Side-chain recognition between a nanobody and a DNA methyltransferase

The surface that this nanobody covered on its target, an adenine-specific, site-specific DNA methyltransferase, was made of helices, strands and loops, with hydrophobic side chains set among charged ones. The binder met it with all three complementarity-determining regions (CDRs) and part of its framework. Every structure and every effect on binding described here came from computer models, and none was measured.

Target sequence: MQVKSKQRVADFGEVYTNEREVNAMLDLVKDQTTNPDKTFLEPACGTGNFLVEILRRKLEAVAKRHRKIQTDYELYAVISVGSLYGIDILEDNVRECRKRLLAIFTQHYQSQFPKTYQEKCIRSAEVILSKNILHGDALELKTVKDKKDIVFTEWKPSGKQLQRRDFVYDELVNKNYDADAPEYSDEGNKPEVFKSIKDYPPIHFLELGNDNTL

Starting nanobody sequence: QVQLVESGGGSVQAGGSLRLSCAASGSTSSIAMMGWFRQAPGKEREGVAALITSTGSTYYADSVKGRFTVSLDNAKNTVYLQMNSLKPEDTALYYCAAKAIIRGKNGFYVLLEYWGQGTQVTVSA

Here is the predicted structure of the unmutated complex.
């Protein structure tokens, strides 16, 4: 797998940052961008131009389905954030990507519930982004600062709680990335089971900002 | 895996025309968007033109609208940039790039970016 973005040079998404152009590309998979729990991973995400538009689409779908019950909207909006993963080698890009995604989440959430939104929900989205948008080298499959394996957290709802598990990025990508390889497993339709490296106690989705185990 | 190979660059007098080609090989069915970028000496890389592979929709930088045309030959997996009415300001290294969306077995969608090596275009006054 080859993922490349030249440092300090405009990437594809930054140059074509017009919302119309990014959205035209995303329309190719639009059914999946509206499903809050379908996972999108962008190695070399830059400042997040594509991830931002995917989140907008997921949040609009969440509102369409769940706006009538605020806590349902809140849960699936948080899950929508949890379904987005990014890596960038530049730390300032990572910070900007997290900031932009949180702003999109917050702005959409507050527009739906301007008088009743909860700061705890916004904090939960922020915690998720700190785990899902990482300062790393996607080619070496390591964090930049301490050269450890890149680890992502899976966020699955169970009622109003989140079940959380850590996975090594290498296993996530190498086992699932080669979609063009011949499919001998087509005979069985057996999904690969990813080995988690850490399981966390379940926690209410609004309480992620108060969790010391993260 | 996608590989992009540009060709067609060269020198031309102002007012002339060139046609750039970018041949894509490998896992080309995953390519969602192809485009052309350029970088002039001392300047940042900028987008020139782009095409959505499934719909044929095209996008252009304001500086090249009406002069440049991007097109796709699906049978050859090749995107072209027809450059007419060239100006000295168009002098740059031109890159082909592709954005792909890959779906893995576990339902993950991975957004990948591929770049060619670049082909030089020089426009004499």
């Amino acid at each position: 797998m080859q993922v490349k973005s030249k440092q300090r040079v405009a990437d594809f998404g930054e140059v074509y940052t017009n919302e119309r152009e990014v959205n035209a590309m995303l329309d190719l998979v639009k059914d999946q961008t509206t499903n809050p729990d379908k996972t999108f991973l962008e190695p070399a995400c830059g400042t997040g131009n594509f991830l931002v538009e995917i989140l907008r689409r997921k949040l609009e779908a969440v509102a369409k389905r769940h706006r009538k019950i605020q806590t349902d909207y809140e849960l699936y909006a948080v899950i929508s954030v949890g379904s987005l993963y990014g890596i960038d080698i530049l730390e300032d890009n990572v910070r900007e990507c997290r900031k932009r995604l949180l702003a999109i989440f917050t702005q959409h959430y507050q527009s739906q519930f301007p008088k009743t939104y909860q700061e705890k929900c916004i904090r939960s989205a922020e915690v998720i982004l700190s785990k899902n948008i990482l300062h790393g080298d996607a080619l070496e499959l390591k964090t930049v600062k301490d050269k450890k394996d890149i680890v992502f957290t899976e966020w699955k709802p169970s009622g109003k709680q989140l079940q959380r598990r850590d996975f090594v990025y290498d296993e996530l990508v190498n086992k699932n990335y080669d979609a063009d390889a011949p499919e001998y497993s087509d005979e069985g339709n057996k999904p690969e089971v990813f080995k988690s490296i850490k399981d966390y106690p379940p926690i209410h989705f609004l309480e992620l900002g108060n969790d010391n185990t993260l | 895996q996608v590989q992009l190979v540009e060709s067609g660059g060269g020198s031309v007098q102002a007012g002339g025309s060139l046609r750039l080609s970018c041949a894509a090989s490998g896992s080309t069915s995953s390519i969602a968007m192809m485009g052309w970028f350029r970088q002039a000496p001392g300047k940042e890389r900028e987008g020139v033109a782009a095409l959505i592979t499934s719909t044929g929709s095209t996008y252009y930088a304001d500086s090249v609208k009406g002069r440049f045309t991007v097109s796709l030959d699906n049978a050859k997996n090749t995107v072209y940039l027809q450059m007419n009415s060239l100006k000295p300001e168009d002098t740059a290294l031109y890159y082909c790039a592709a954005k792909a969306i890959i779906r893995g077995k576990n339902g993950f969608y991975v957004l990948l970016e591929y770049w060619g090596q670049g082909t030089q275009v020089t426009v004499s006054a």

Residues are numbered sequentially along each chain, without an antibody numbering scheme. Each variant was made from the best design so far and compared with it.

Variant 1. F108W enlarged a CDR3 phenylalanine that lay against the target's Thr39 and Leu172. Following this change, the binder was predicted to bind more strongly. The tryptophan kept both partners and also reached target Leu41, Tyr85 and Phe167. Its larger ring system probably covered this mostly hydrophobic patch more completely. Trp108 was carried forward.

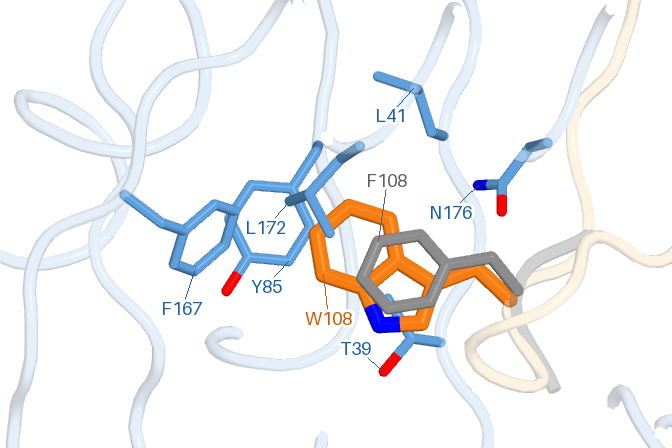
The F108W change beside target Thr39, Leu41, Tyr85, Phe167, Leu172 and Asn176, with the old side chain gray, the new one orange and target residues blue. Throughout, dashed lines are the polar contacts of just the one model drawn; the description keeps to bonds found in a majority of the models.

Variant 2. G35F added an aromatic ring in CDR1, where glycine had only grazed the target's Phe12. The modelled hold on the target was neither tighter nor looser. The ring met target Tyr16, but the binder's Met33, Phe37 and Arg45 lost contacts with target Phe12, Asp11 and Ala10, respectively. Gains and losses may have cancelled, and glycine stayed.

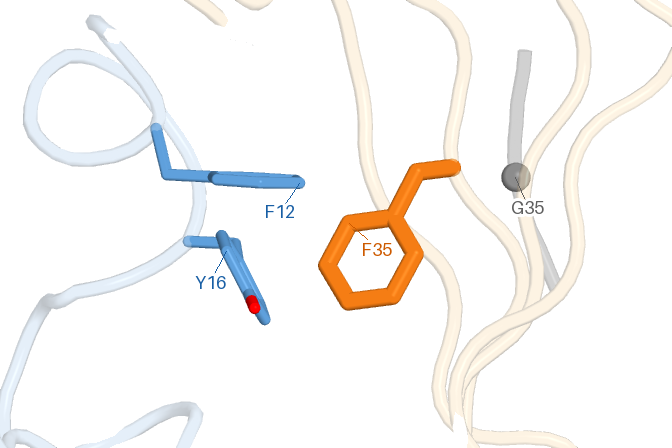
The G35F change with target Phe12 and Tyr16.

Variant 3. V110I lengthened a CDR3 valine that rested on target Leu41 and Pro43. The result was likely on par with the best design so far in predicted binding. Isoleucine kept Pro43 and exchanged Leu41 for target Leu172, and the binder shifted on the surface. The extra carbon seemed to rearrange the packing without improving it, so valine remained.

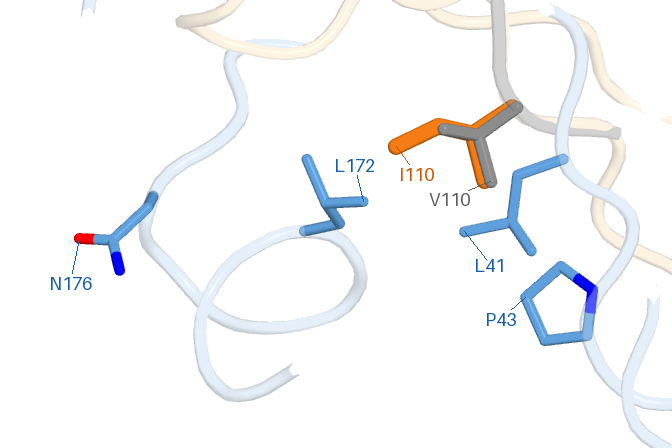
The V110I change with target Leu41, Pro43, Leu172 and Asn176.

Variant 4. A50G removed a CDR2 methyl group that touched the target's Tyr16. The computed affinity came out even. Glycine made little contact with Tyr16, but the binder's Tyr59 now lay against that ring, perhaps making up the difference. The change was not kept.

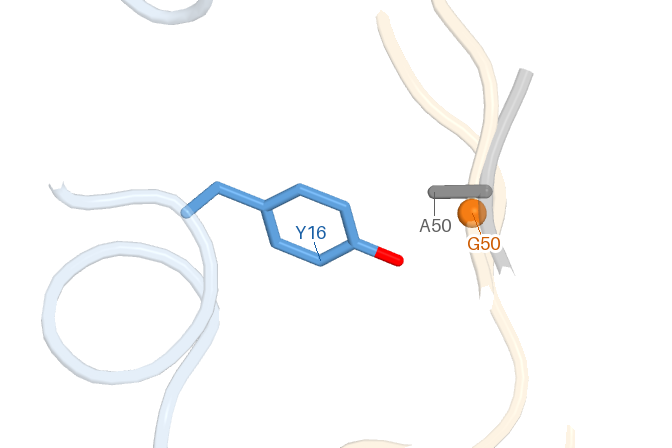
The A50G change with target Tyr16.

Variant 5. M33L replaced a CDR1 methionine that contacted target Phe12, Tyr16 and Met25. Afterwards the binder was predicted to bind about as strongly as before. Leucine retained Phe12 and Met25 but lost Tyr16. A hydrophobic side chain of similar bulk apparently served equally well, and Met33 stayed in place.

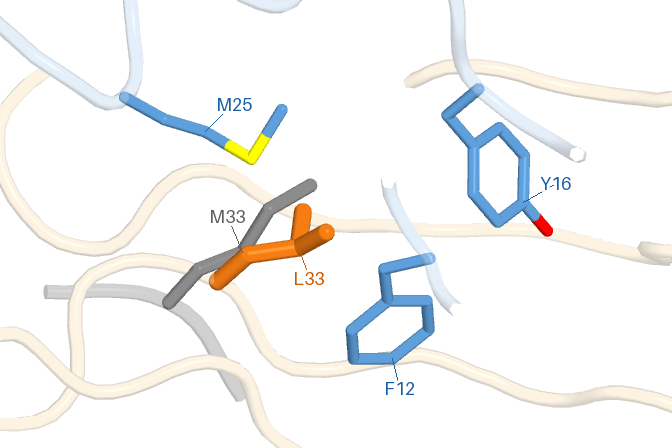
The M33L change with target Phe12, Tyr16 and Met25.

Variant 6. N106T and L111I were made together in CDR3. Asn106 had touched target Leu172 and hydrogen-bonded to target Asn176. Leu111 had lain against target Phe40, Glu42 and Phe50, with a main-chain hydrogen bond to target Leu41. The modelled hold became tighter. Thr106 met target Lys175 and Phe194, while Ile111 kept all of leucine's partners except Phe40. Elsewhere, the binder's Trp108 reached Phe194 and its Ser54 bonded to the backbone of target Ala24. Both new residues branch at the beta carbon, which may have steadied an extended loop, but neither could be credited alone. Both were carried forward.

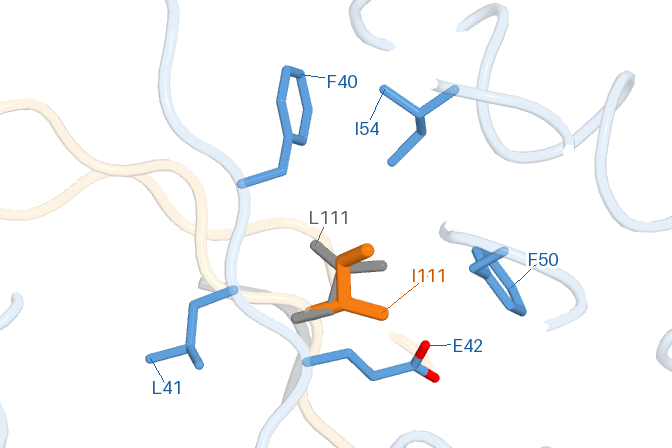
The L111I change with target Phe40, Leu41, Glu42, Phe50 and Ile54.

Variant 7. R103S and I111L were combined in CDR3. Arg103 had formed a salt bridge with target Asp186 while lying near the like charge of target Lys38, and Ile111 had contacted target Leu41, Glu42 and Phe50. The variant was predicted to be a poorer binder than the best design so far. Serine only brushed target Asn176 and Glu183, leucine kept isoleucine's partners, and the binder's Lys105 lost a main-chain bond to target Glu192. The missing salt bridge, the altered branching or both could have been responsible. Neither change was kept.

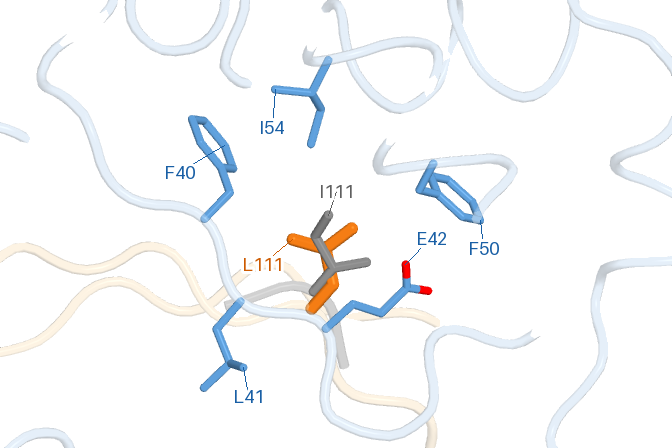
The I111L change with target Phe40, Leu41, Glu42, Phe50 and Ile54.

Variant 8. Y59V shrank a CDR2 tyrosine that leaned on target Tyr16 and Glu21. The expected affinity came out level with that of the best design so far. Valine reached both residues, suggesting that this contact did not require an aromatic ring. Tyrosine was retained.

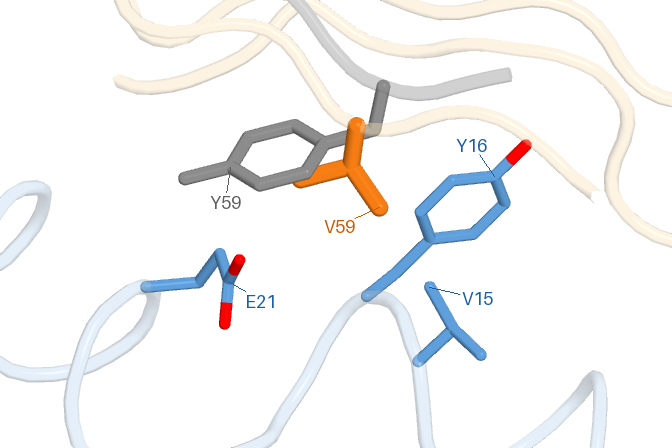
The Y59V change with target Val15, Tyr16 and Glu21.

Variant 9. W108Y replaced the CDR3 tryptophan, which by then touched target Thr39, Leu41, Tyr85, Phe167, Leu172 and Phe194. Following this change, predicted binding was far weaker. Tyrosine held only Thr39 and Leu172, and the binder's Ser54, Lys105 and Ile111 also lost contacts. A smaller ring bearing a polar hydroxyl probably fitted the patch poorly, with effects that spread along the interface. The change was dropped.

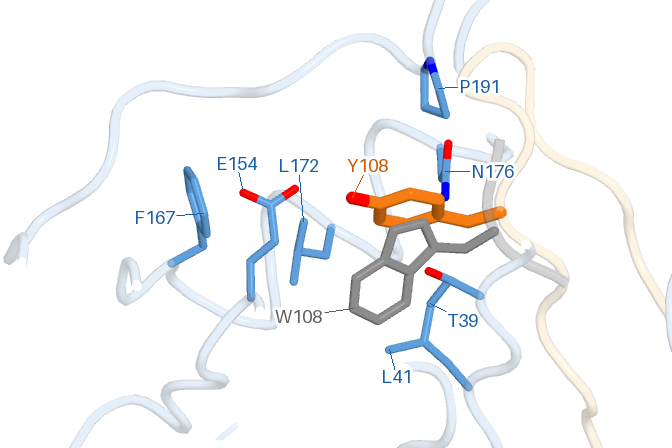
The W108Y change with target Thr39, Leu41, Glu154, Phe167, Leu172, Asn176 and Pro191.

Variant 10. W108F put the original phenylalanine in place of the same tryptophan, on the same target patch. The modelled hold was looser. Phenylalanine reached all of tryptophan's partners except target Leu41. As in the first variant, ring size seemed to matter, since this side chain was nonpolar yet still fell short. Trp108 remained.

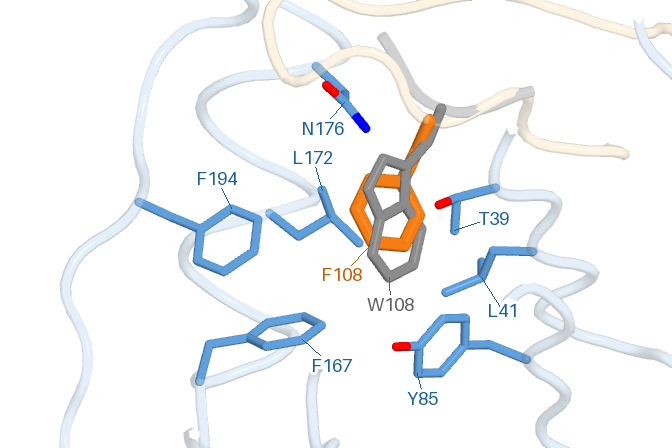
The W108F change with target Thr39, Leu41, Tyr85, Phe167, Leu172, Asn176 and Phe194.

Variant 11. S29N altered a CDR1 serine that scarcely reached the target's Leu28. In predicted binding, the variant roughly matched the best design so far. Asparagine was just as distant a neighbour of Leu28, so the position probably lay too near the rim for this polar exchange to matter. Serine stayed.

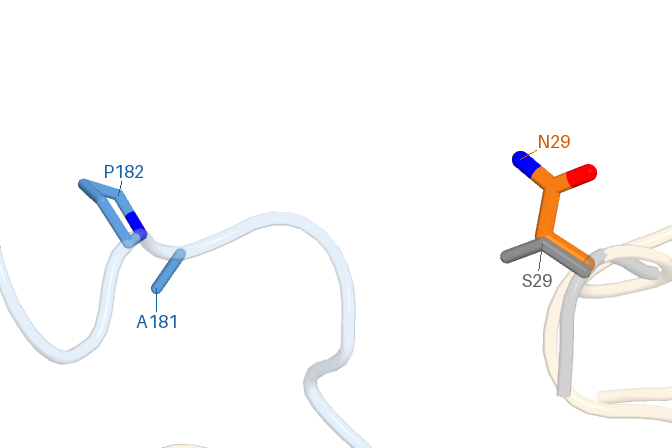
The S29N change with target Ala181 and Pro182.

Variant 12. W108F and Y109F changed adjacent CDR3 rings. Trp108 had covered its hydrophobic patch, while Tyr109 had rested on target Val29, Gln32 and Phe40, hydrogen-bonding to Gln32 and, through its main chain, to target Thr39 and Leu41. The computed affinity came out behind. Phe108 again missed Leu41. Phe109 kept the packing and main-chain bonds and added target Tyr184, but lost the hydrogen bond to Gln32. Because W108F had been unfavorable alone, the hydroxyl's worth remained unclear. Neither change was kept.

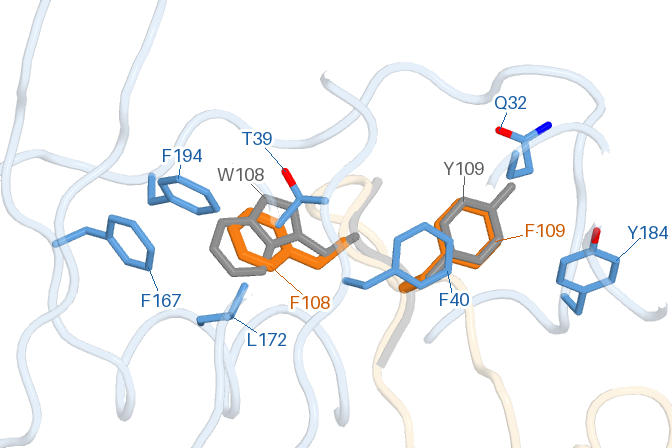
The W108F and Y109F changes with target Gln32, Thr39, Phe40, Phe167, Leu172, Tyr184 and Phe194.

Variant 13. K105R was paired with W108Y in CDR3. Lys105 had lain against target Glu192 and shared a main-chain hydrogen bond with it, and Trp108 had spanned the target patch that includes Leu41. With both changes, the binder was predicted to bind more weakly. Arginine formed salt bridges with target Asp178 and Glu192, while tyrosine kept tryptophan's partners apart from Leu41. The setback was smaller than with W108Y alone, so arginine may have compensated in part, though it was never tried singly. Both changes were discarded.

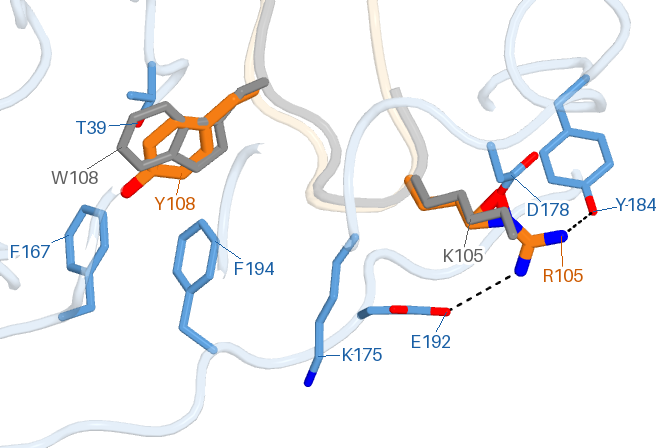
The W108Y and K105R changes with target Thr39, Phe167, Lys175, Asp178, Tyr184, Glu192 and Phe194.

Variant 14. I111V shortened the CDR3 isoleucine that sat against target Glu42 and Phe50 and bonded to the main chain of target Leu41. The modelled hold loosened. Valine kept the same partners, so the contacts did not explain the result. It may have filled the space less fully, and beta branching alone was apparently insufficient. Ile111 stayed.

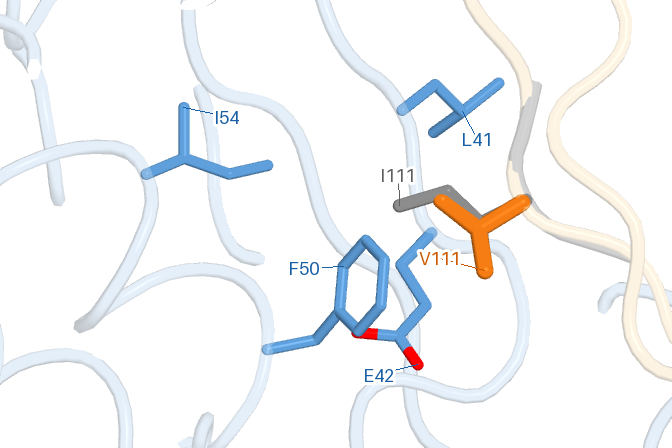
The I111V change with target Leu41, Glu42, Phe50 and Ile54.

Variant 15. K105H replaced the CDR3 lysine that lay along target Glu192 and bonded to its backbone. The variant was expected to bind about as well as the best design so far. Histidine instead packed and made main-chain bonds with target Asn176. One anchor on the target seemed to substitute for another, without a need for full positive charge. Lysine was retained.

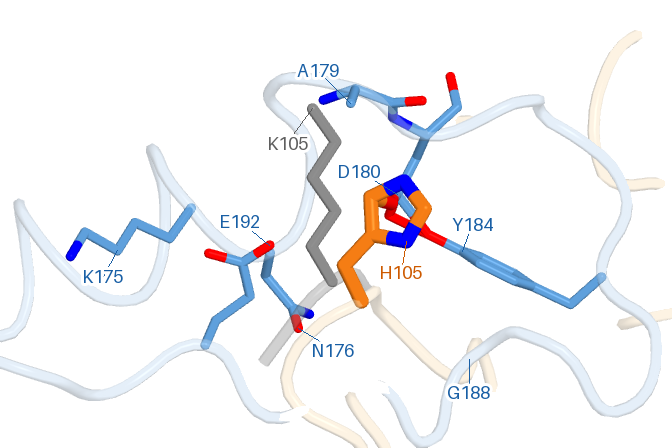
The K105H change with target Lys175, Asn176, Ala179, Asp180, Tyr184, Gly188 and Glu192.

Variant 16. M33A trimmed the CDR1 methionine that touched target Phe12, Tyr16 and Met25. The predicted affinity came out ahead. Alanine still met Phe12 and Met25, while contacts around Tyr16 were reorganized: the binder's Ala50 and Leu51 made backbone hydrogen bonds to it in place of Ala49, and its Ile52 settled against it. The small side chain may have let CDR2 sit better around Tyr16, which the bulkier leucine had not achieved. Ala33 was carried forward.

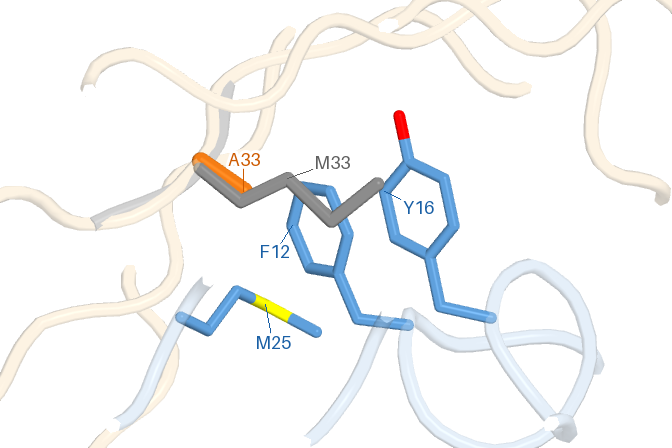
The M33A change with target Phe12, Tyr16 and Met25.

The best design overall carried M33A, N106T, F108W and L111I. It was predicted to bind far better than the starting nanobody, and its interface was modelled with confidence.

Final nanobody sequence: QVQLVESGGGSVQAGGSLRLSCAASGSTSSIAAMGWFRQAPGKEREGVAALITSTGSTYYADSVKGRFTVSLDNAKNTVYLQMNSLKPEDTALYYCAAKAIIRGKTGWYVILEYWGQGTQVTVSA

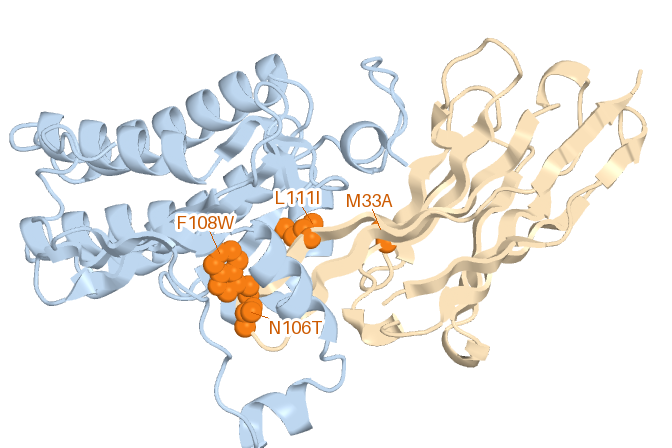
The final complex, with the target pale blue, the binder pale orange and the side chains that differ from the start shown as orange spheres.

Against this target, the predictions favored a CDR3 whose main chain, at positions 109 and 111, paired with the target strand from Thr39 to Leu41. The clearest side-chain preference was for tryptophan at binder position 108, broad enough to reach target Leu41 along with Tyr85, Phe167, Leu172 and Phe194. Isoleucine was favored at binder position 111, beside target Glu42, and was gained together with threonine at 106. The binder's Lys99 and Arg103 formed salt bridges with target Glu42 and Asp186, although neither was tested alone.

Around target Phe12, Tyr16 and Met25, the predictions favored a small alanine at binder position 33, with CDR2 backbone bonds to Tyr16. The single changes tried at binder positions 29, 35, 50, 59, 105 and 110 made little predicted difference. The models argued against smaller rings at 108, valine at 111, and serine at 103 combined with leucine at 111.